# Side-chain swaps in a minibinder against an ester cyclase

The target is an ester cyclase from Archangiaceae.

Target sequence: MNAQQARELYERYLTRLYVQRDVESMTDFFAPDVVAQPLPAGLPEGVPGLKLMARVWLESFSDIRFTIHSFLYDQGLVAVRLAVTGVHTGSFMGIAPTGRRVEITDHPHFRLHNGKVVEIWDQLDMMSLLQQLGAIPPAVQAA

Starting binder sequence: MTPEERAEYELQLERLRPMAMQMARIRREEGYPEGAAENGVRFARSFFQQYGMDHGHTDEEIAQVLREVEAA

Folding the sequences together gives this model.
């Protein structure tokens, strides 16, 4: 697999899962025993845990879109910088829908083996998301 | 505890409950019904701890949330 193939695989995943809202498509992208880091407590290991988390995102947000700003590939390791936008149209983690459009940055890193993700490191900018939803105060700016 | 700290504490507890309920429901729907309420509460607490919103909820408060999620 080369960098172009890895990018096309990732773009297909984003489209099938988040744009087409097809949770079962995750089995085509992730190895069944994928290691997620971090794995939130209370989630099962592997693809099952990732599917539960995906259900949360899909229930909470509509019109999800992506822009890939950087895509680096080296010997099976992928590093991405992307912007994610969506509209808060469902309950998200106890926050009632606000109707607000949000934009957040995400920096997933993942390891591919035989065309599937075997390990993923991902922490979305949750503080910015919560601020945009009005759930916590805006960030304090340095003077 | 100041009035401001009390208000923030109550708000975070009010968010914990529906977050745990959402995850418990999703677990049941996806075929993981065993321990769904307990794992939903664990998920919600982990979220608060990870993002610095854990205000030291007591065992009794967590037990009350768990009873509510089980009853939902």
């Amino acid at each position: 697999m080369n960098a172009q193939q890895a990018r096309e695989l990732y773009e297909r995943y984003l489209t099938r899962l988040y744009v087409q809202r097809d949770v079962e498509s995750m089995t085509d992208f992730f190895a069944p025993d994928v290691v997620a880091q971090p794995l939130p407590a209370g989630l099962p290991e592997g693809v099952p845990g990732l599917k539960l988390m995906a259900r949360v995102w899909l229930e909470s947000f509509s019109d999800i879109r992506f822009t890939i700003h950087s895509f680096l590939y080296d010997q099976g390791l992928v590093a991405v910088r992307l912007a994610v936008t969506g509209v808060h149209t469902g309950s998200f983690m106890g926050i009632a829908p606000t109707g607000r459009r949000v934009e957040i940055t995400d920096h997933p890193h993942f390891r591919l083996h035989n065309g599937k993700v075997v390990e993923i490191w991902d922490q979305l900018d949750m503080m910015s998301l919560l601020q945009q939803l009005g759930a916590i105060p805006p960030a304090v700016q340095a003077a | 505890m100041t009035p401001e700290e009390r208000a923030e504490y109550e708000l975070q507890l009010e968010r914990l409950r529906p977050m745990a309920m959402q995850m418990a429901r999703i677990r049941r729907e996806e075929g993981y019904p065993e321990g769904a309420a307990e794992n939903g509460v664990r998920f919600a607490r982990s979220f608060f701890q990870q993002y610095g919103m854990d205000h030291g909820h007591t065992d009794e408060e967590i037990a009350q949330v768990l009873r509510e999620v089980e009853a939902a």

Nothing was measured in a laboratory: all structures and effects on binding are computed predictions.

## 1. Arg15→Met

Arg15→Met, in the binder's first helix, left the ranking essentially unchanged. Arginine had rested against the target's Ala135 and hydrogen-bonded to its backbone, whereas methionine only grazed target Met93. That bond apparently counted for little. The starting sequence remained the working design.

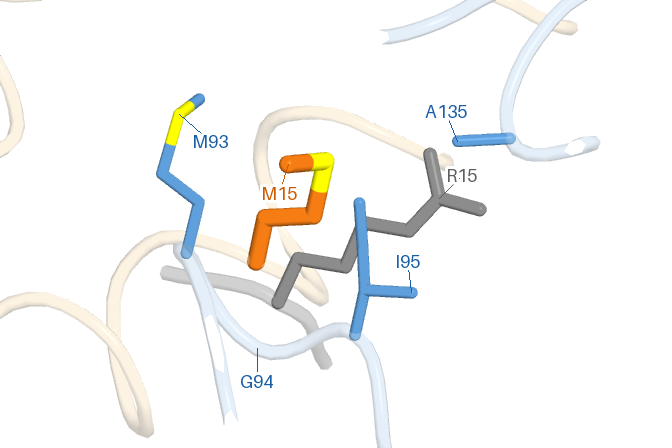
Arg15→Met, with the old side chain in gray, the new one in orange, and target Met93, Gly94, Ile95 and Ala135 in blue. Only one of the repeated predictions is pictured each time, with dashes for its possible hydrogen bonds; the discussion ignores those that don't recur across predictions.

## 2. Arg15→Met/Gln50→Met/Glu68→Asp

This triple swap gave a better predicted binder and became the working design. In the second helix, Gln50 had only brushed target Gln123; Met50 lay against target Pro38 and Pro40 and made a backbone hydrogen bond to Gln123. The binder's Tyr32, Ser46 and Tyr51 also gained contacts. Met15 touched the target lightly, and position 68 had no lasting contact before or after. Nonpolar packing against the proline rings is a plausible explanation, although Gln50→Met was never tested alone.

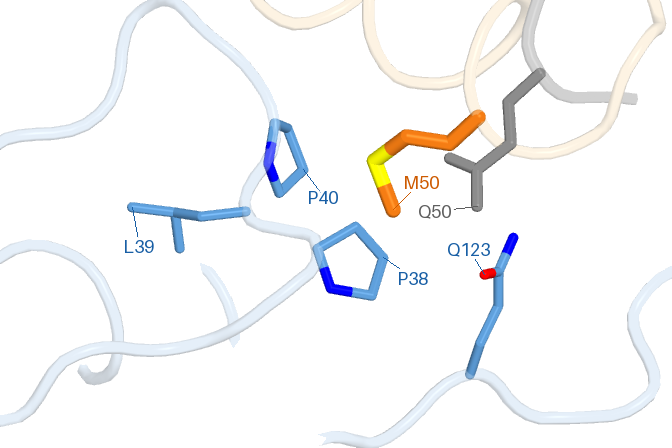
Gln50→Met beside target Pro38, Leu39, Pro40 and Gln123.

## 3. Gln22→Met

The variant with Gln22→Met ranked about level with the working design and was not kept. This first-helix position traded a hydrogen bond to target Glu59 for packing against Val56 and Glu59 of the same target helix. The gain and loss may have roughly cancelled.

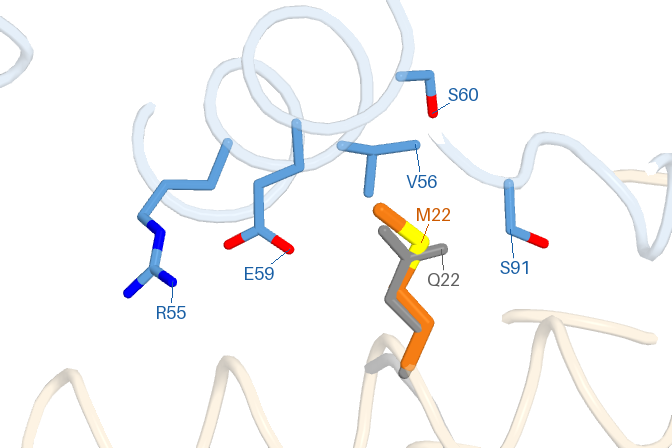
Gln22→Met with target Arg55, Val56, Glu59 and Ser60.

## 4. Met15→Asp/Ile26→Tyr/Glu30→Tyr

With these three first-helix swaps, the modelled interface deteriorated sharply, and they were dropped. The binder could no longer be placed reliably, leaving no new contacts to read. Ile26 had nestled among target Leu52, Arg55, Val56 and Glu59, while Glu30 had formed a salt bridge with that arginine. Two bulky rings may not have fitted there, though Asp15 could also have contributed.

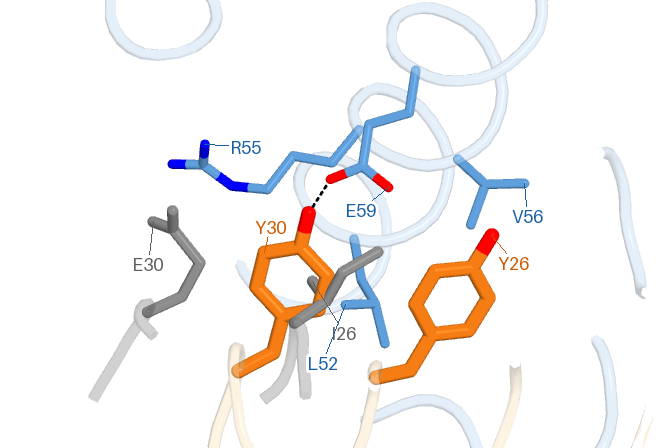
Ile26→Tyr/Glu30→Tyr with target Leu52, Arg55, Val56 and Glu59.

## 5. Met19→Leu/Arg42→His/Ser46→Ile

This variant was predicted to bind far worse and was set aside. Leu19 still met target Met93. In the second helix, His42 kept arginine's contact with target Ala41 but lost Gly42, and Ile46 lacked the hydrogen bond serine had made to the Ala41 backbone. Losing a small hydroxyl group beside this loop may have hurt, but the modest contact changes do not fully explain so large a fall.

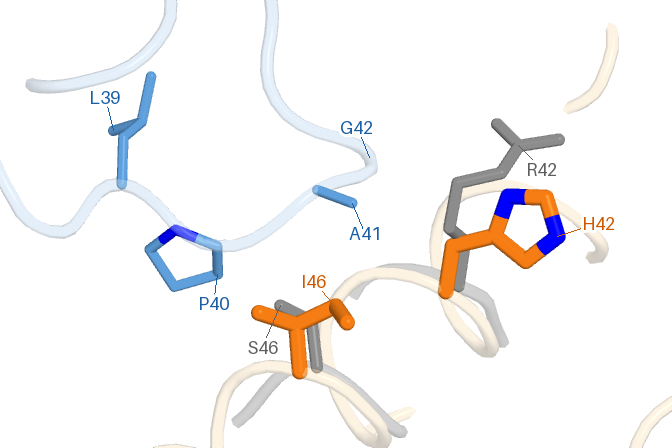
Arg42→His/Ser46→Ile beside target Pro40, Ala41 and Gly42.

## 6. Met23→Ala

The modelled interaction got weaker with Met23→Ala, so methionine stayed. It had reached from the first helix to target Leu43 and Leu52, whereas alanine made no lasting contact. Shortening the side chain probably left a hydrophobic gap that new contacts from binder Arg27 and Phe43 could not offset.

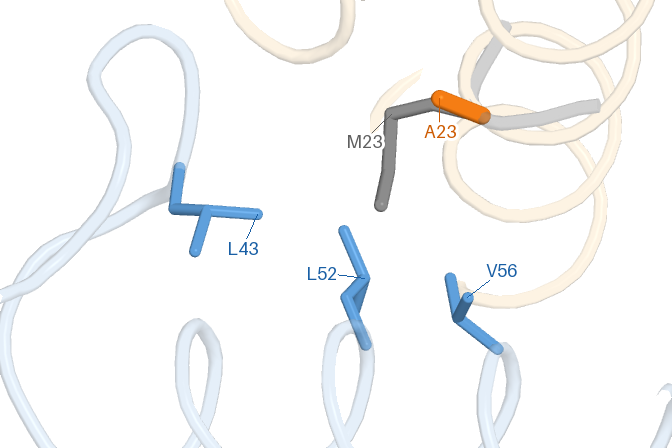
Met23→Ala with target Leu43, Leu52 and Val56.

## 7. Met23→Trp/Glu29→Tyr/Tyr32→Gln

This combination ranked far lower and was discarded. No dependable binding arrangement emerged. Previously, Met23 had sat against the two target leucines, Glu29 had paired with target Arg55, and Tyr32 had covered target Pro44 and Pro48. Tryptophan may have been too large, but its effect cannot be separated from the removal of a salt bridge and an aromatic contact.

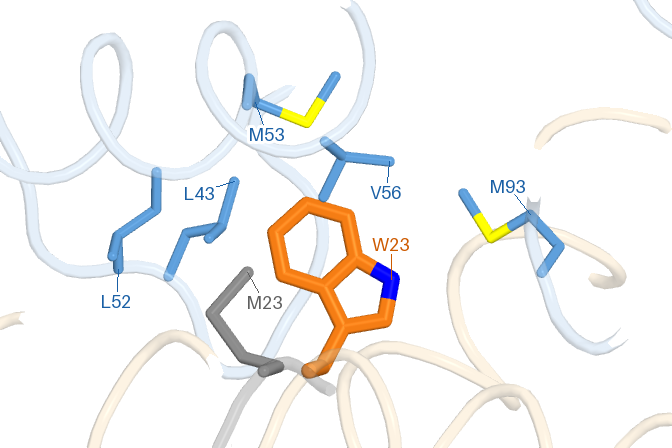
Met23→Trp with target Leu43, Leu52, Met53, Val56 and Met93.

## 8. Tyr32→Trp

Tyr32→Trp made no appreciable difference to predicted binding, and tyrosine was retained. From the loop after the binder's first helix, either ring leaned on target Pro44 and Pro48. Aromatic faces suit prolines, and the larger one seemingly added nothing useful.

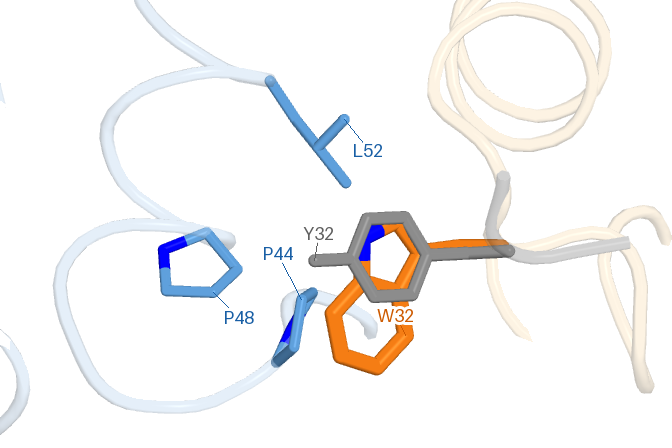
Tyr32→Trp near target Pro44, Pro48 and Leu52.

## 9. Arg27→Tyr

Arg27→Tyr produced a poorer predicted binder and was not adopted. Like arginine, the tyrosine hydrogen-bonded to the backbone of target Gly42; it also bonded to target Leu43 and pressed against both residues and Leu52. Elsewhere in the first helix, however, Met23 lost target Leu43 and Glu29 lost its salt bridge to target Arg55. The ring seems to have won its contacts at its neighbours' expense.

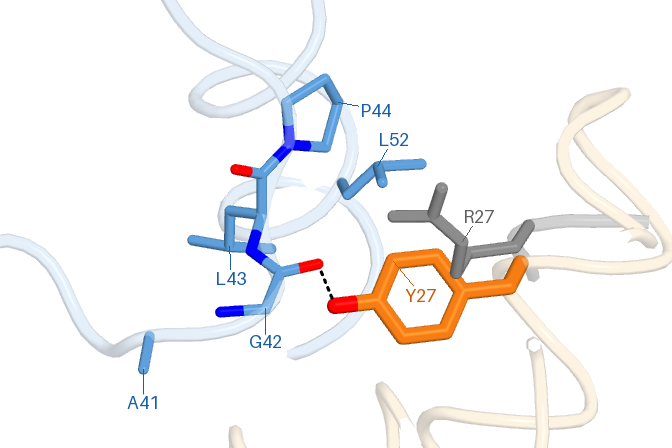
Arg27→Tyr with target Gly42, Leu43, Pro44 and Leu52.

## 10. Arg25→Asn

With Arg25→Asn, the design was predicted to bind worse, so arginine stayed. This first-helix residue had formed a salt bridge with target Glu59, while the shorter, neutral asparagine held no steady contact. The bridge presumably outweighed any repulsion from nearby target Arg55.

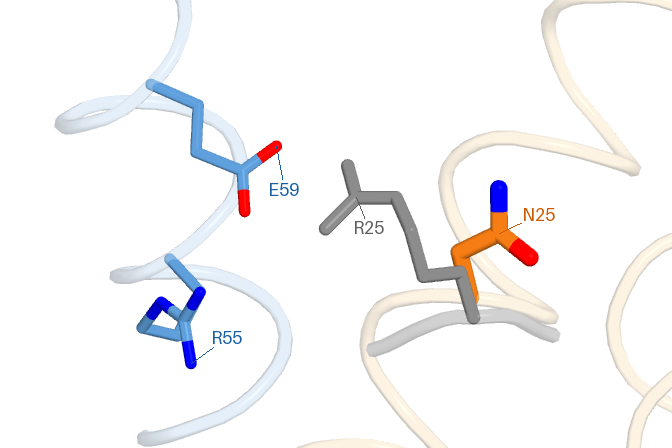
Arg25→Asn with target Arg55 and Glu59.

## 11. Met19→Phe

The modelled interface improved with Met19→Phe, which joined the working design. Methionine had contacted target Met93; phenylalanine kept that contact and also reached target Val56, while binder Phe47 gained target Phe92. Projecting from the first helix, the ring probably filled the hydrophobic space between the target's helix and loop more completely.

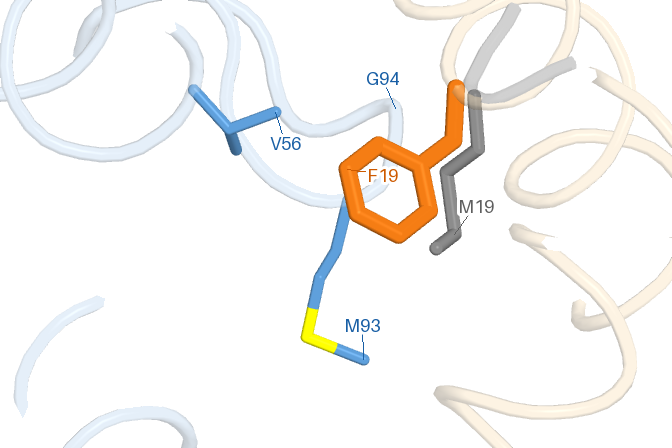
Met19→Phe with target Val56, Met93 and Gly94.

## 12. Met15→Arg/Arg27→Met/Gly40→Ala

These swaps left the modelled interaction about as strong as before and were not carried forward. Met15 had by now settled against target Met93 and Ile95; Arg15 instead lay along target Gly94, Ile95 and Ala135, regaining its backbone hydrogen bond. Met27 exchanged the bond to target Gly42 for contact with target Leu52. Position 40, in the second helix, stayed out of steady contact.

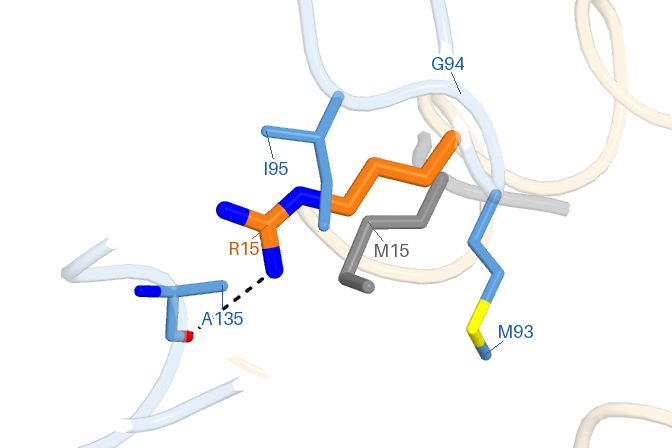
Met15→Arg with target Met93, Gly94, Ile95 and Ala135.

## 13. Gln22→Asn/Arg27→Asp/Arg42→Leu

A much poorer predicted binder resulted, and the working design stood. Asn22 and Asp27 lost the hydrogen bonds to target Glu59 and Gly42, respectively, although Leu42 still touched that glycine. Binder Met23 and Ile26 also shed hydrophobic contacts. Asparagine is shorter than glutamine, and aspartate cannot donate hydrogen bonds as arginine does, so the first helix may have been unseated.

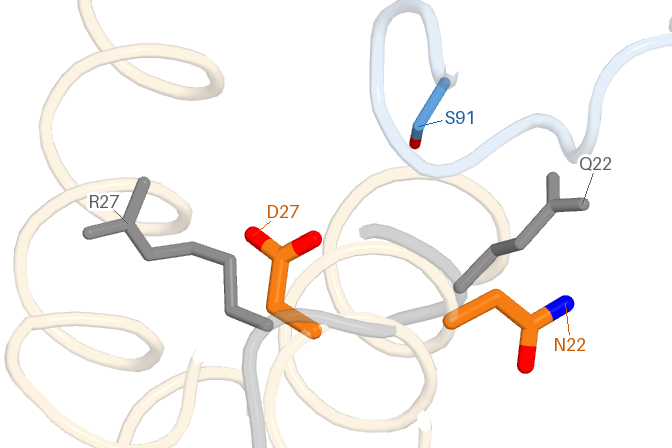
Gln22→Asn/Arg27→Asp with target Ser91, the old binder overlaid on the new pose.

## 14. Met15→Arg

On its own, Met15→Arg ranked neither clearly higher nor lower, and methionine was kept. Arginine gave up target Met93, retained Ile95, and added contact with Gly94 and a hydrogen bond to the Ala135 backbone. As in the first variant, the two side chains appeared interchangeable.

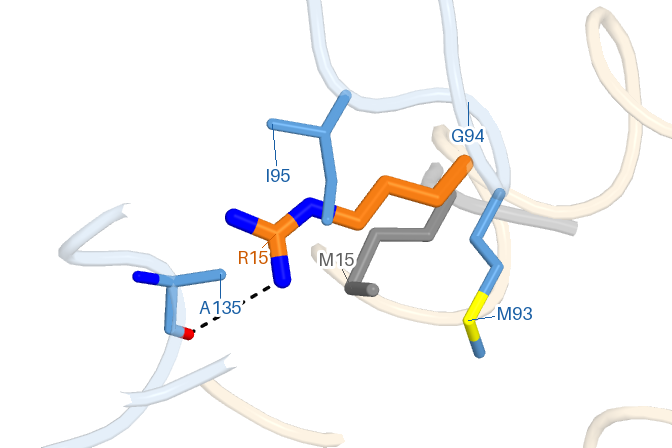
Met15→Arg beside target Met93, Gly94, Ile95 and Ala135.

## 15. Met50→Val

Predicted binding held steady with Met50→Val, which was not taken up. Valine lost target Pro40 but preserved the contact with target Pro38 and the backbone hydrogen bond to Gln123. A smaller nonpolar side chain thus seemed sufficient.

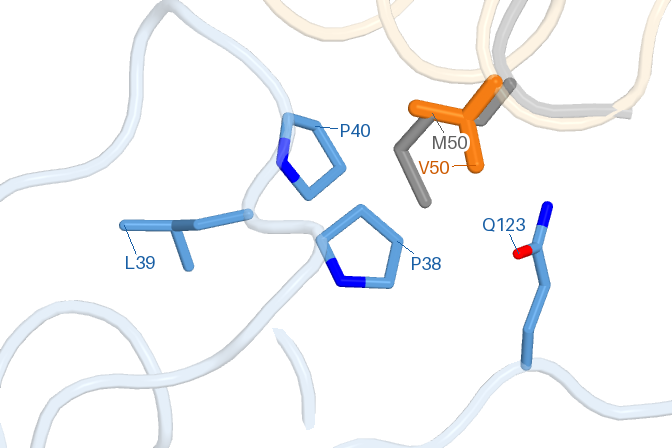
Met50→Val beside target Pro38, Leu39, Pro40 and Gln123.

## 16. Met15→Arg/Arg27→Leu/Arg42→Lys

This variant ranked alongside the working design without replacing it. Arg15 again bonded to target Ala135. Leu27 lost arginine's hydrogen bond and only skimmed target Gly42 and Leu52, while Lys42 touched target Ala41 in place of Gly42. The bond from position 27 therefore looked dispensable, at least in this company.

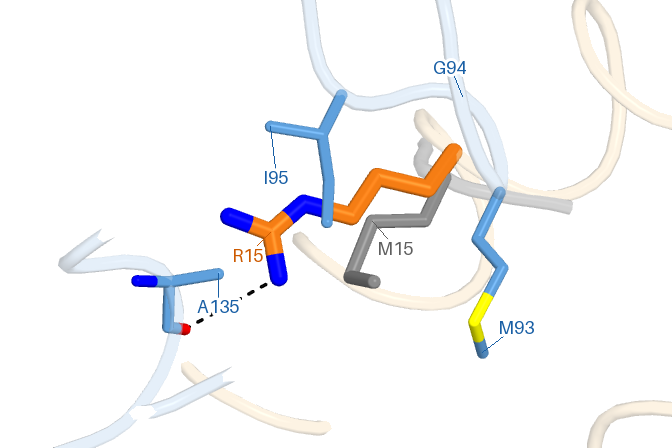
Met15→Arg near target Met93, Gly94, Ile95 and Ala135.

## 17. Gln22→Asn/Met23→Ile/Arg27→Asp

The modelled interaction became far weaker with this set, and it was rejected. All three new side chains made only glancing contacts. The hydrogen bonds to target Glu59 and Gly42 disappeared, position 23 left target Leu43 and Leu52, and binder Ile26 lost target Val56. Sharing Asn22 and Asp27 with variant 13 cast suspicion on that pair, though neither was tested alone.

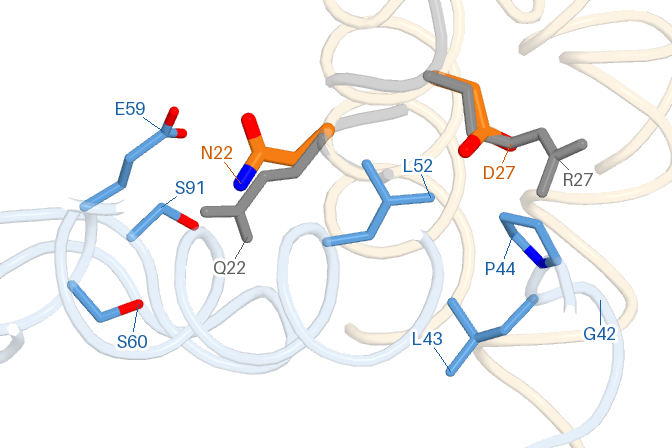
Gln22→Asn/Arg27→Asp with target Gly42, Leu52, Glu59 and Ser91.

## 18. Met15→Arg/Gln22→Met/Arg42→Lys

This trio was predicted to bind about as well as the working design, which was retained. Arg15 recovered its bond to target Ala135, Met22 replaced a hydrogen bond with packing against target Val56 and Glu59, and Lys42 touched target Ala41 as well as Gly42. Swaps tolerated in earlier variants were also tolerated together.

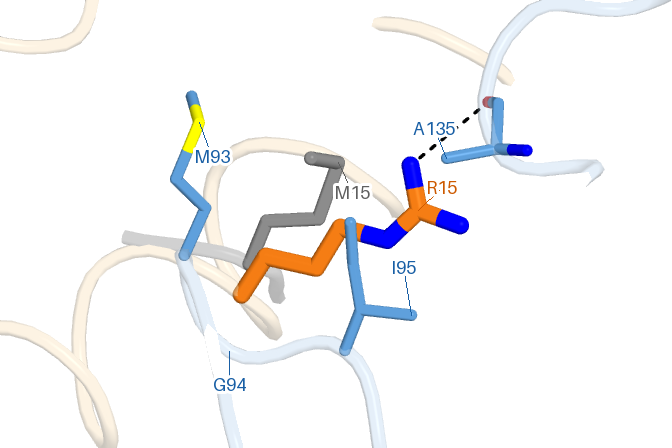
Met15→Arg shown with target Met93, Gly94, Ile95 and Ala135.

## The best design and what the target favors

Variant 11 was the best overall. Carrying Arg15→Met/Met19→Phe/Gln50→Met/Glu68→Asp, it ranked far higher than the start, and its interface was predicted with confidence.

Final binder sequence: MTPEERAEYELQLEMLRPFAMQMARIRREEGYPEGAAENGVRFARSFFQMYGMDHGHTDEEIAQVLRDVEAA

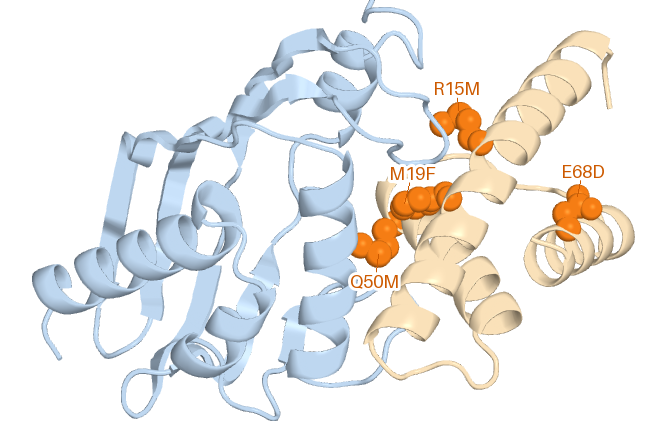
The final complex, with the target in pale blue, the binder in pale orange, and side chains that differ from the start as orange spheres.

The predictions favored a closely fitted hydrophobic centre. Binder Phe19, Met23, Ile26, Phe43 and Phe47 covered target Leu43, Leu52, Met53, Val56 and Met93, with single swaps supporting an aromatic ring at 19 and a long side chain at 23. At the margins, methionine or valine at binder position 50 suited target Pro38, and either tyrosine or tryptophan served at position 32.

Among polar contacts, the predictions favored binder Arg25 paired with target Glu59. The best design also kept Glu29 and Glu30 against target Arg55, and Ser46 bonded to target Ala41, though these were changed only in combinations. Other binder positions allowed a choice: arginine or methionine at 15, glutamine or methionine at 22, arginine, methionine or leucine at 27, and arginine or lysine at 42.

The predictions disfavored alanine at 23, asparagine at 25 and tyrosine at 27. They fell furthest for combinations that put bulky rings at 23 or 26, paired Asn22 with Asp27, or brought Leu19, His42 and Ile46 together. Added contacts alone did not ensure a higher rank, so each swap is best judged together with what happens to its neighbours.